Target, the TonB C-terminal domain-containing protein from Denitratisoma sp. DHT3: MAPLVPAPSEPMAIHHAPQPPVAATSVARQADAASAPIVTAARFDADYLRNPTPAYPPASRRFNEEGSVLLRVLVSAGGSPLRVEVRQGSGYRRLDEAAREAVARWRFVPARLGAEPVEAWVEVPVEFSLAS

Starting minibinder: MSKIERMIHELNKSPRGARLVAEFWRQNQALVRATADGDRSAERATERALMRAHRAMMREYRRIMAQ

Predicted complex (target, then binder):
Amino acid sequence: MAPLVPAPSEPMAIHHAPQPPVAATSVARQADAASAPIVTAARFDADYLRNPTPAYPPASRRFNEEGSVLLRVLVSAGGSPLRVEVRQGSGYRRLDEAAREAVARWRFVPARLGAEPVEAWVEVPVEFSLAS
Amino acid sequence: MSKIERMIHELNKSPRGARLVAEFWRQNQALVRATADGDRSAERATERALMRAHRAMMREYRRIMAQ
């Protein structure tokens, strides 16, 4: 076109602008989503951590008390247990306390947001069974 | 191998046990993200899912060990 084409064939109202190329906004949103950090929970089950099994309380063994405890552990970015709370008890206070006391001495692989270790809660199951 | 490591190992030997272990870890991962996002609704949902997964996982483990 020798003359200037001030009005391309493209209907102006339809595109209303290369500016709302939502593409730029969409790309930004996609990039944000694609760059969202990968999350990993704290770990407690690796053999190299050497986490000892909670001791079965002798009275609990004598009275055939069994059950499982779900603990909630606040793990520091360095892998230390900062708080240990009973989230779901076994039904026996002795078992719950034995689990809490043992896990308070455990070590953890810290949680991560991407490559960054972070302080985070992890829930830890402890089973007390006489059949084992 | 620690007792918790052994428990997870035994659960992973069957498809049902493996699904329960995977769900438990998936929910622990979701808890970290919900907390980081400040999403209290997701936190509470994740905590309920963890209680369910814990009970199911321990029930399955006791069933396996009773065989």

All structures and outcomes here come from computational prediction, not from measurement.

## Mutant 1

H54F replaces a histidine in binder helix 3 that touches target S68, V69, L70 and P125 and hydrogen-bonds to Q88. The change is predicted to strengthen binding and becomes the running best. F54 keeps these neighbors without the hydrogen bond, so a nonpolar ring probably suits this partly hydrophobic patch.

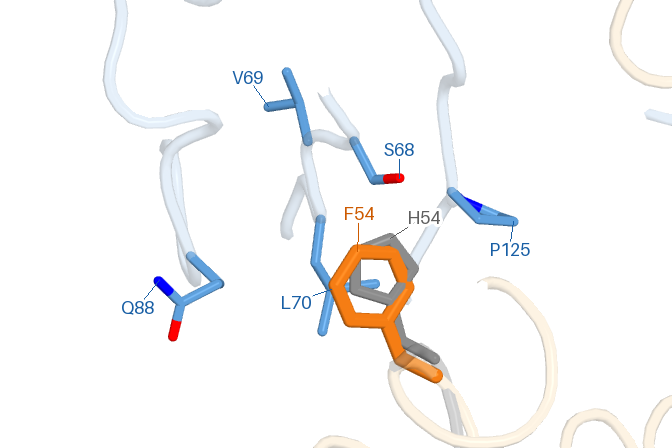
H54F, with the old side chain gray, the new one orange, and target S68, V69, L70, Q88 and P125 blue. The close-ups each come from a single predicted structure, whose polar contacts are dashed; the text goes by what most predictions agree on, which may be fewer bonds.

## Mutant 2

I4E, I8L, F24Y and R62F span all three helices. On the target, I4 touches F44 and P125, I8 meets D45, F24 covers L70, E123 and P125, and R62 reaches S68 and E127. Predicted binding weakens greatly. No reliable pose emerges, though placing a charge against target F44 is one plausible cost.

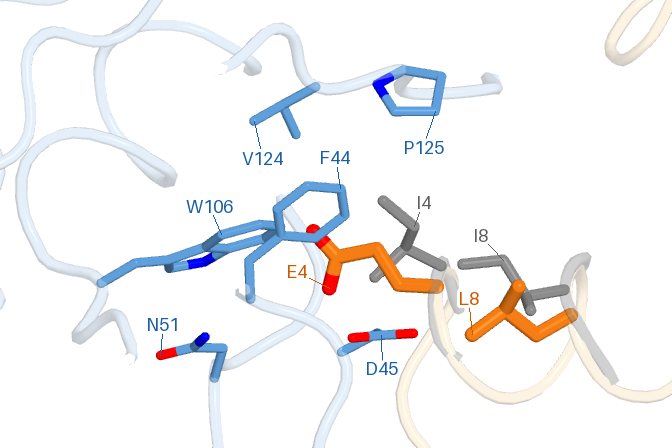
I4E and I8L, overlaid on the earlier pose near target F44, D45 and P125.

## Mutant 3

I4F, E5R, N28T and E47Y come together. Binder I4 meets target F44, E5 lies against D45 and D47, N28 hydrogen-bonds to the E123 backbone, and E47 forms salt bridges with R72 and R87. The set is predicted to weaken binding sharply. The binder's placement is uncertain, so contacts cannot explain the loss.

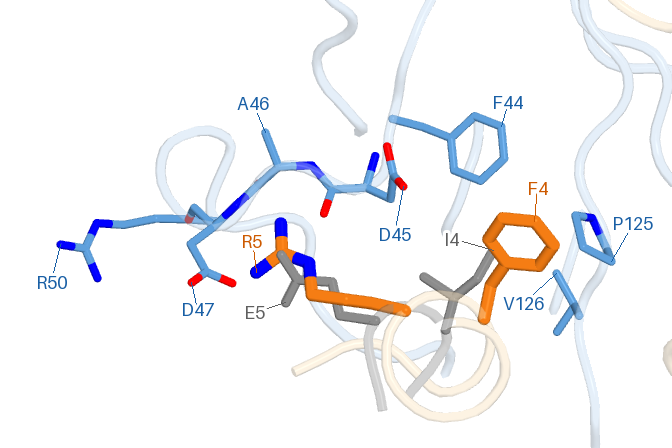
E5R and I4F, overlaid on the earlier pose near target F44, D45 and D47.

## Mutant 4

I4T alters the contact with target F44 and P125, and N28D the contact with target V122 and E123. Much weaker binding is predicted. There is no dependable pose, but threonine offers less nonpolar surface, and aspartate may repel target E123.

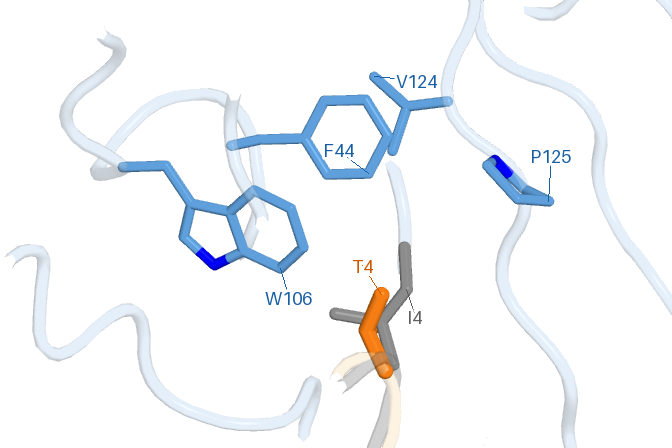
I4T, overlaid on the earlier pose near target F44 and P125.

## Mutant 5

M58L changes a helix 3 residue resting on target S68. It is predicted to weaken binding. Leucine still reaches S68, but binder E5 loses target D47 and binder I8 loses D45, suggesting that the branched side chain disturbs the fit at a distance.

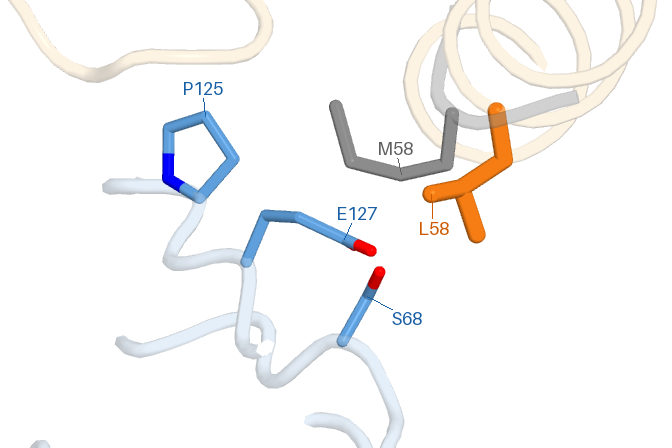
M58L beside target S68, P125 and E127.

## Mutant 6

F24Y adds a hydroxyl to the helix 2 ring covering target L70, E123 and P125, while L50N replaces a helix 3 leucine touching E123. The pair is predicted to weaken binding greatly. Y24 gains target F44 and a hydrogen bond to the E123 backbone but leaves L70, and N50 still touches E123. Burying these polar groups may cost more than the bond repays.

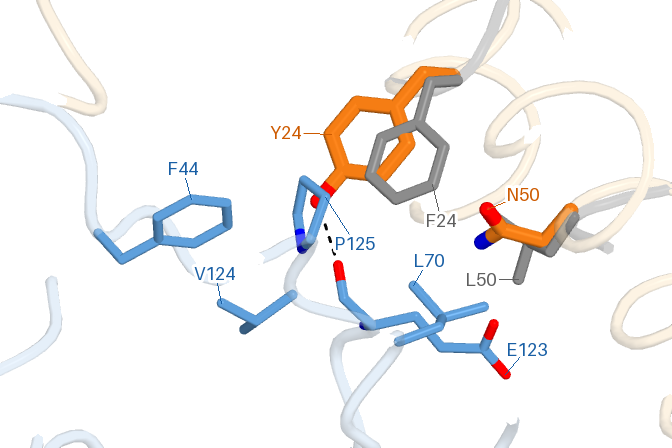
F24Y and L50N among target F44, L70, E123 and P125.

## Mutant 7

F24Y and N28G alter helix 2 contacts around target E123, while E47R and R62Q replace the salt-bridge partners of target R72, R87 and E127. Predicted binding falls steeply. No pose can be trusted, although glycine may loosen the helix and binder R47 would face two target arginines.

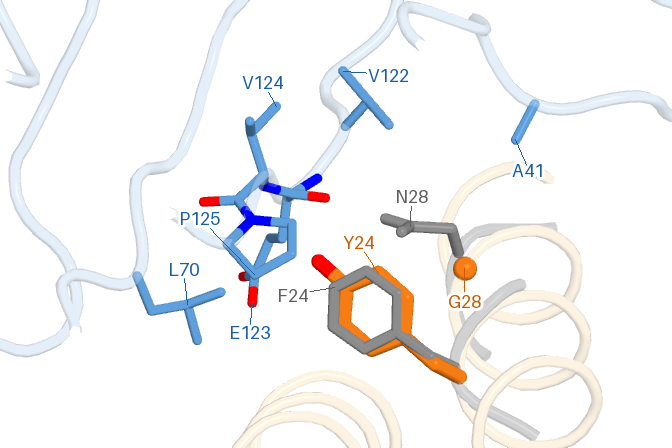
F24Y and N28G, overlaid on the earlier pose near target V122, E123 and P125.

## Mutant 8

F24L alone removes the ring lying on target L70, E123 and P125. This is predicted to weaken binding severely. Leucine retains only P125, so it probably lacks the breadth to cover this strand surface.

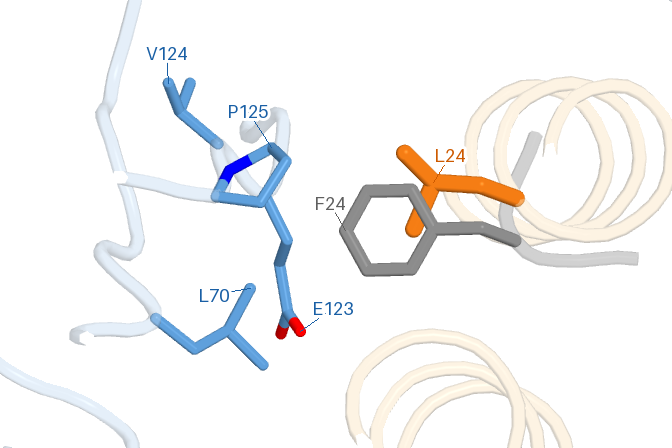
F24L beside target L70, E123 and P125.

## Mutant 9

I4F and E5I change helix 1, where I4 touches target F44 and P125, and E5 hydrogen-bonds to the backbone of target D47 while close to its negative charge. The pair is predicted to strengthen binding greatly and becomes the running best. In a shifted pose, F4 meets target F44 and D45, I5 meets D45 and D47, and binder W25 gains a hydrogen bond to D45. Relief of charge repulsion may contribute, though neither change is isolated.

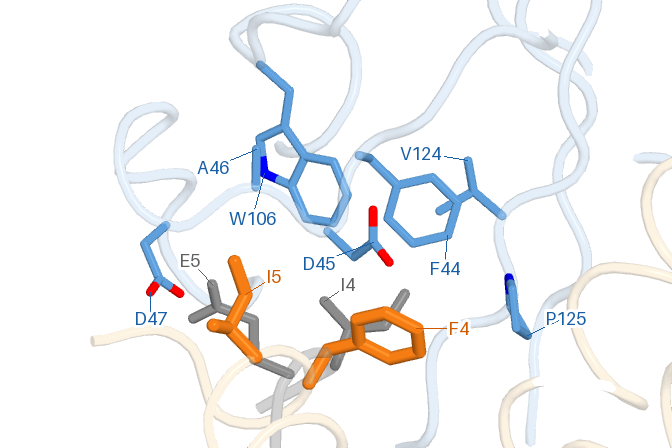
E5I and I4F beside target F44, D45 and D47.

## Mutant 10

F4V shrinks the side chain touching target F44 and D45. Weaker binding is predicted. Valine keeps only F44, the pose moves, and binder W25 loses its hydrogen bond to D45. Valine may be too small to support the previous arrangement.

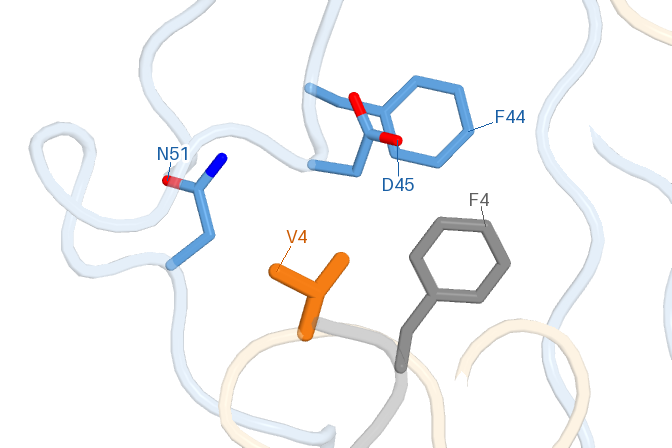
F4V beside target F44, D45 and N51.

## Mutant 11

L50K puts a positive charge where leucine touches target L70 and E123. It is predicted to weaken binding drastically. The complex has no reliable geometry, but nonpolar cover for L70 likely matters more than a possible charge pair with E123.

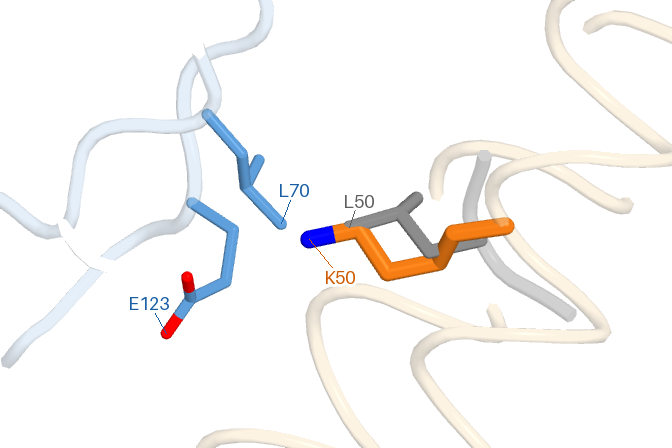
L50K, overlaid on the earlier pose near target L70 and E123.

## Mutant 12

S2T, K3Q, F24H and L31I are combined. Binder S2 grazes target N51 and T53, K3 makes a backbone hydrogen bond with T53, F24 touches F44 and P125, and L31 meets R87 and E123. Binding is predicted to weaken greatly. The binder shifts, with H24 on target E123 and P125, I31 just brushing W121, and I5 leaving D45 and D47. The smaller, more polar ring at position 24 is one suspect.

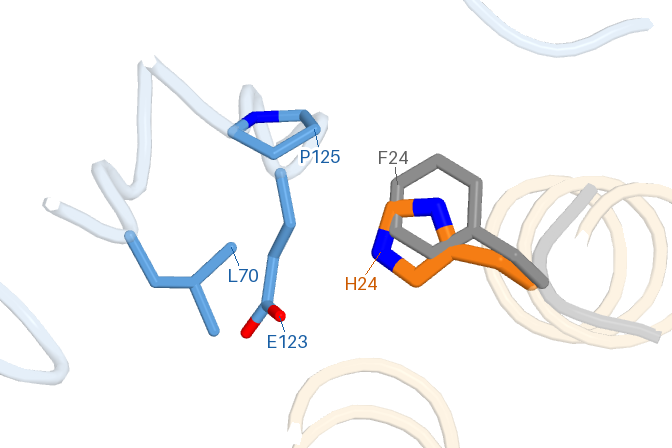
F24H near target L70, E123 and P125, with the old binder overlaid on the new pose.

## Mutant 13

S2T and F4V alter residues near target N51 and F44, respectively. E43D shortens the salt-bridge partner of target R87, and L50W enlarges the residue on L70 and E123. The combination is predicted to weaken binding. D43 keeps the bridge and W50 meets target L70 and P125, but the pose shifts and binder W25 loses its hydrogen bond. F4V alone also loses that bond, so tryptophan need not be responsible.

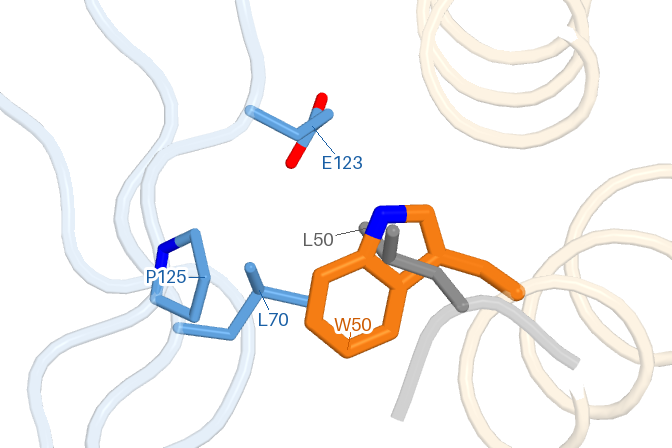
L50W beside target L70, E123 and P125.

## Mutant 14

F24Q replaces the ring on target F44 and P125, and Q29N shortens a helix 2 residue touching target A41. Predicted binding is far weaker. Q24 and N29 hydrogen-bond to the target backbone at E123 and A41, respectively, but the binder moves and loses contacts with D45 and D47. The new bonds apparently cannot replace aromatic packing.

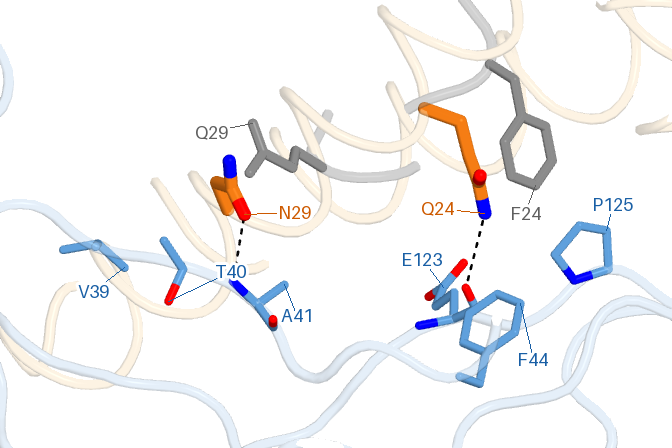
F24Q and Q29N among target A41, F44, E123 and P125.

## Mutant 15

N28W, E43W, F54L and M58E come together. Binder N28 bonds to the target E123 backbone, E43 pairs with R87, F54 covers P125 and E127, and M58 touches E127. The set is predicted to weaken binding sharply. The pose is unresolved, leaving crowding by W28 and repulsion between E58 and target E127 as possibilities.

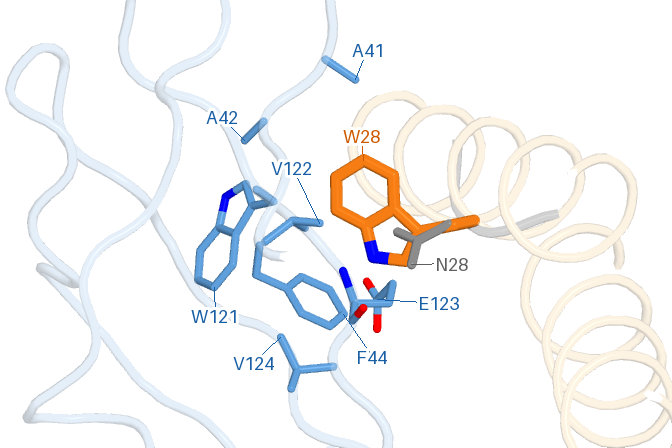
N28W, overlaid on the earlier pose near target W121, V122 and E123.

## Mutant 16

F4I and I5Q alter contacts with target F44, D45 and D47. E47I replaces a residue against target R87 and Q88, and M58L one against E127. Together they are predicted to strengthen binding, and all four enter the running best. Binder I4 touches target F44 and P125, Q5 hydrogen-bonds to the A46 and L49 backbone, I47 meets L70 and R87, and L58 stays on E127. The binder's first two residues also gain contacts. Backbone bonding and added nonpolar packing may both help, but credit cannot be divided, and M58L alone was unfavorable earlier.

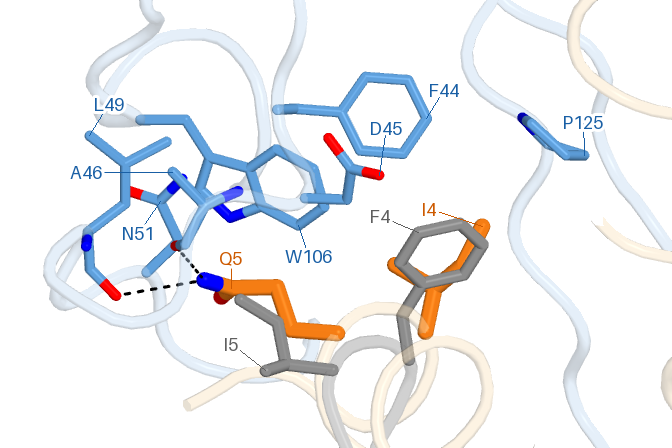
I5Q and F4I among target F44, A46, L49 and P125.

## Mutant 17

Q5E, W25Y, E43R and M51R are combined. Binder Q5 bonds to target A46 and L49, W25 lies along R43 to D45, E43 pairs with R87, and M51 covers L70 and P125. A large loss of binding is predicted. In a shifted pose, Y25 keeps a bond to target D45, but E5 has no stable contact, R51 moves to R87, and binder R43 approaches target R72. Like charges and lost nonpolar cover are likely costs.

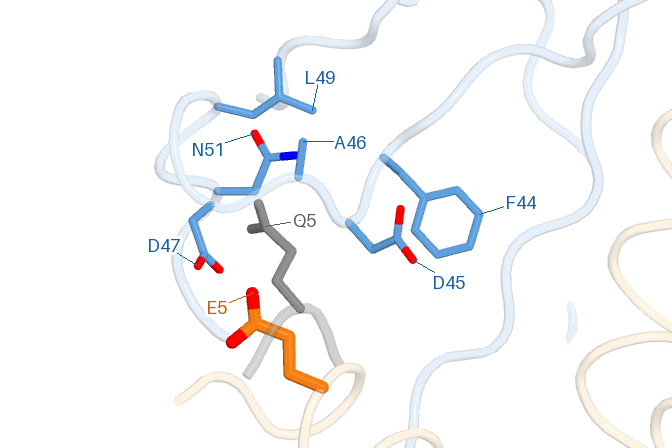
Q5E near target D45, A46, D47 and L49.

## Mutant 18

R33Q changes a helix 2 residue with no lasting target contact, and R62Q replaces the salt-bridge partner of target E127. Predicted binding is essentially unchanged, and the running best stays. Neither glutamine holds a contact, suggesting that this salt bridge contributes little.

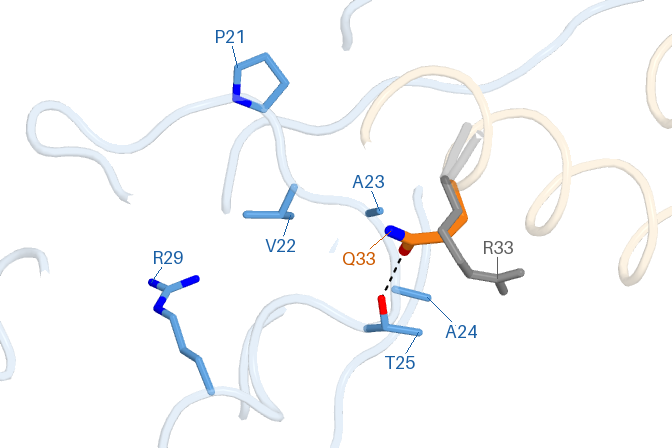
R33Q with target V22, A23, A24 and R29.

## What the predictions favor

The overall best is mutant 16, which carries E5Q, E47I, H54F and M58L relative to the start and is predicted to bind far more strongly.

Final sequence: MSKIQRMIHELNKSPRGARLVAEFWRQNQALVRATADGDRSAERATIRALMRAFRAMLREYRRIMAQ

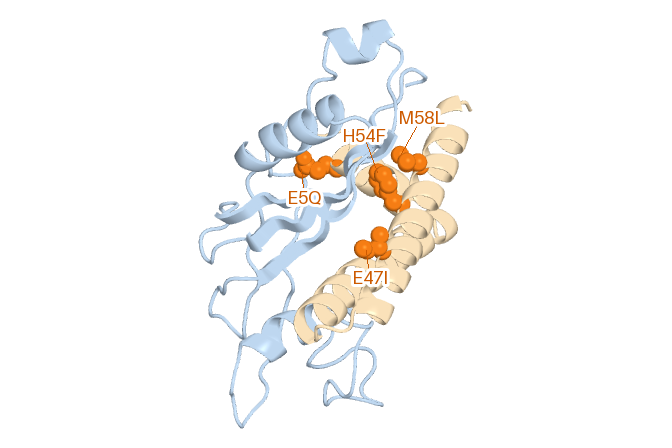
The final complex, with the target pale blue, the binder pale orange, and side chains that differ from the start as orange spheres.

The predictions favor nonpolar cover over target F44, L70 and P125. Single changes support phenylalanine at binder positions 24 and 54, and leucine over lysine at 50. Binder I47 and M51 extend this surface. Position 4 accommodates isoleucine or phenylalanine, while valine appears too small.

Beside the acidic target loop at D45 and D47, the favored designs carry an uncharged isoleucine or glutamine at binder position 5, and W25 hydrogen-bonds to D45. Binder N28 bonds to the target E123 backbone and E43 pairs with target R87, though neither is tested alone. The arginines at binder positions 33 and 62 appear dispensable.

The predictions argue against replacing binder F24, putting charge into the nonpolar patch, placing like charges together, or giving up broad packing for an extra hydrogen bond.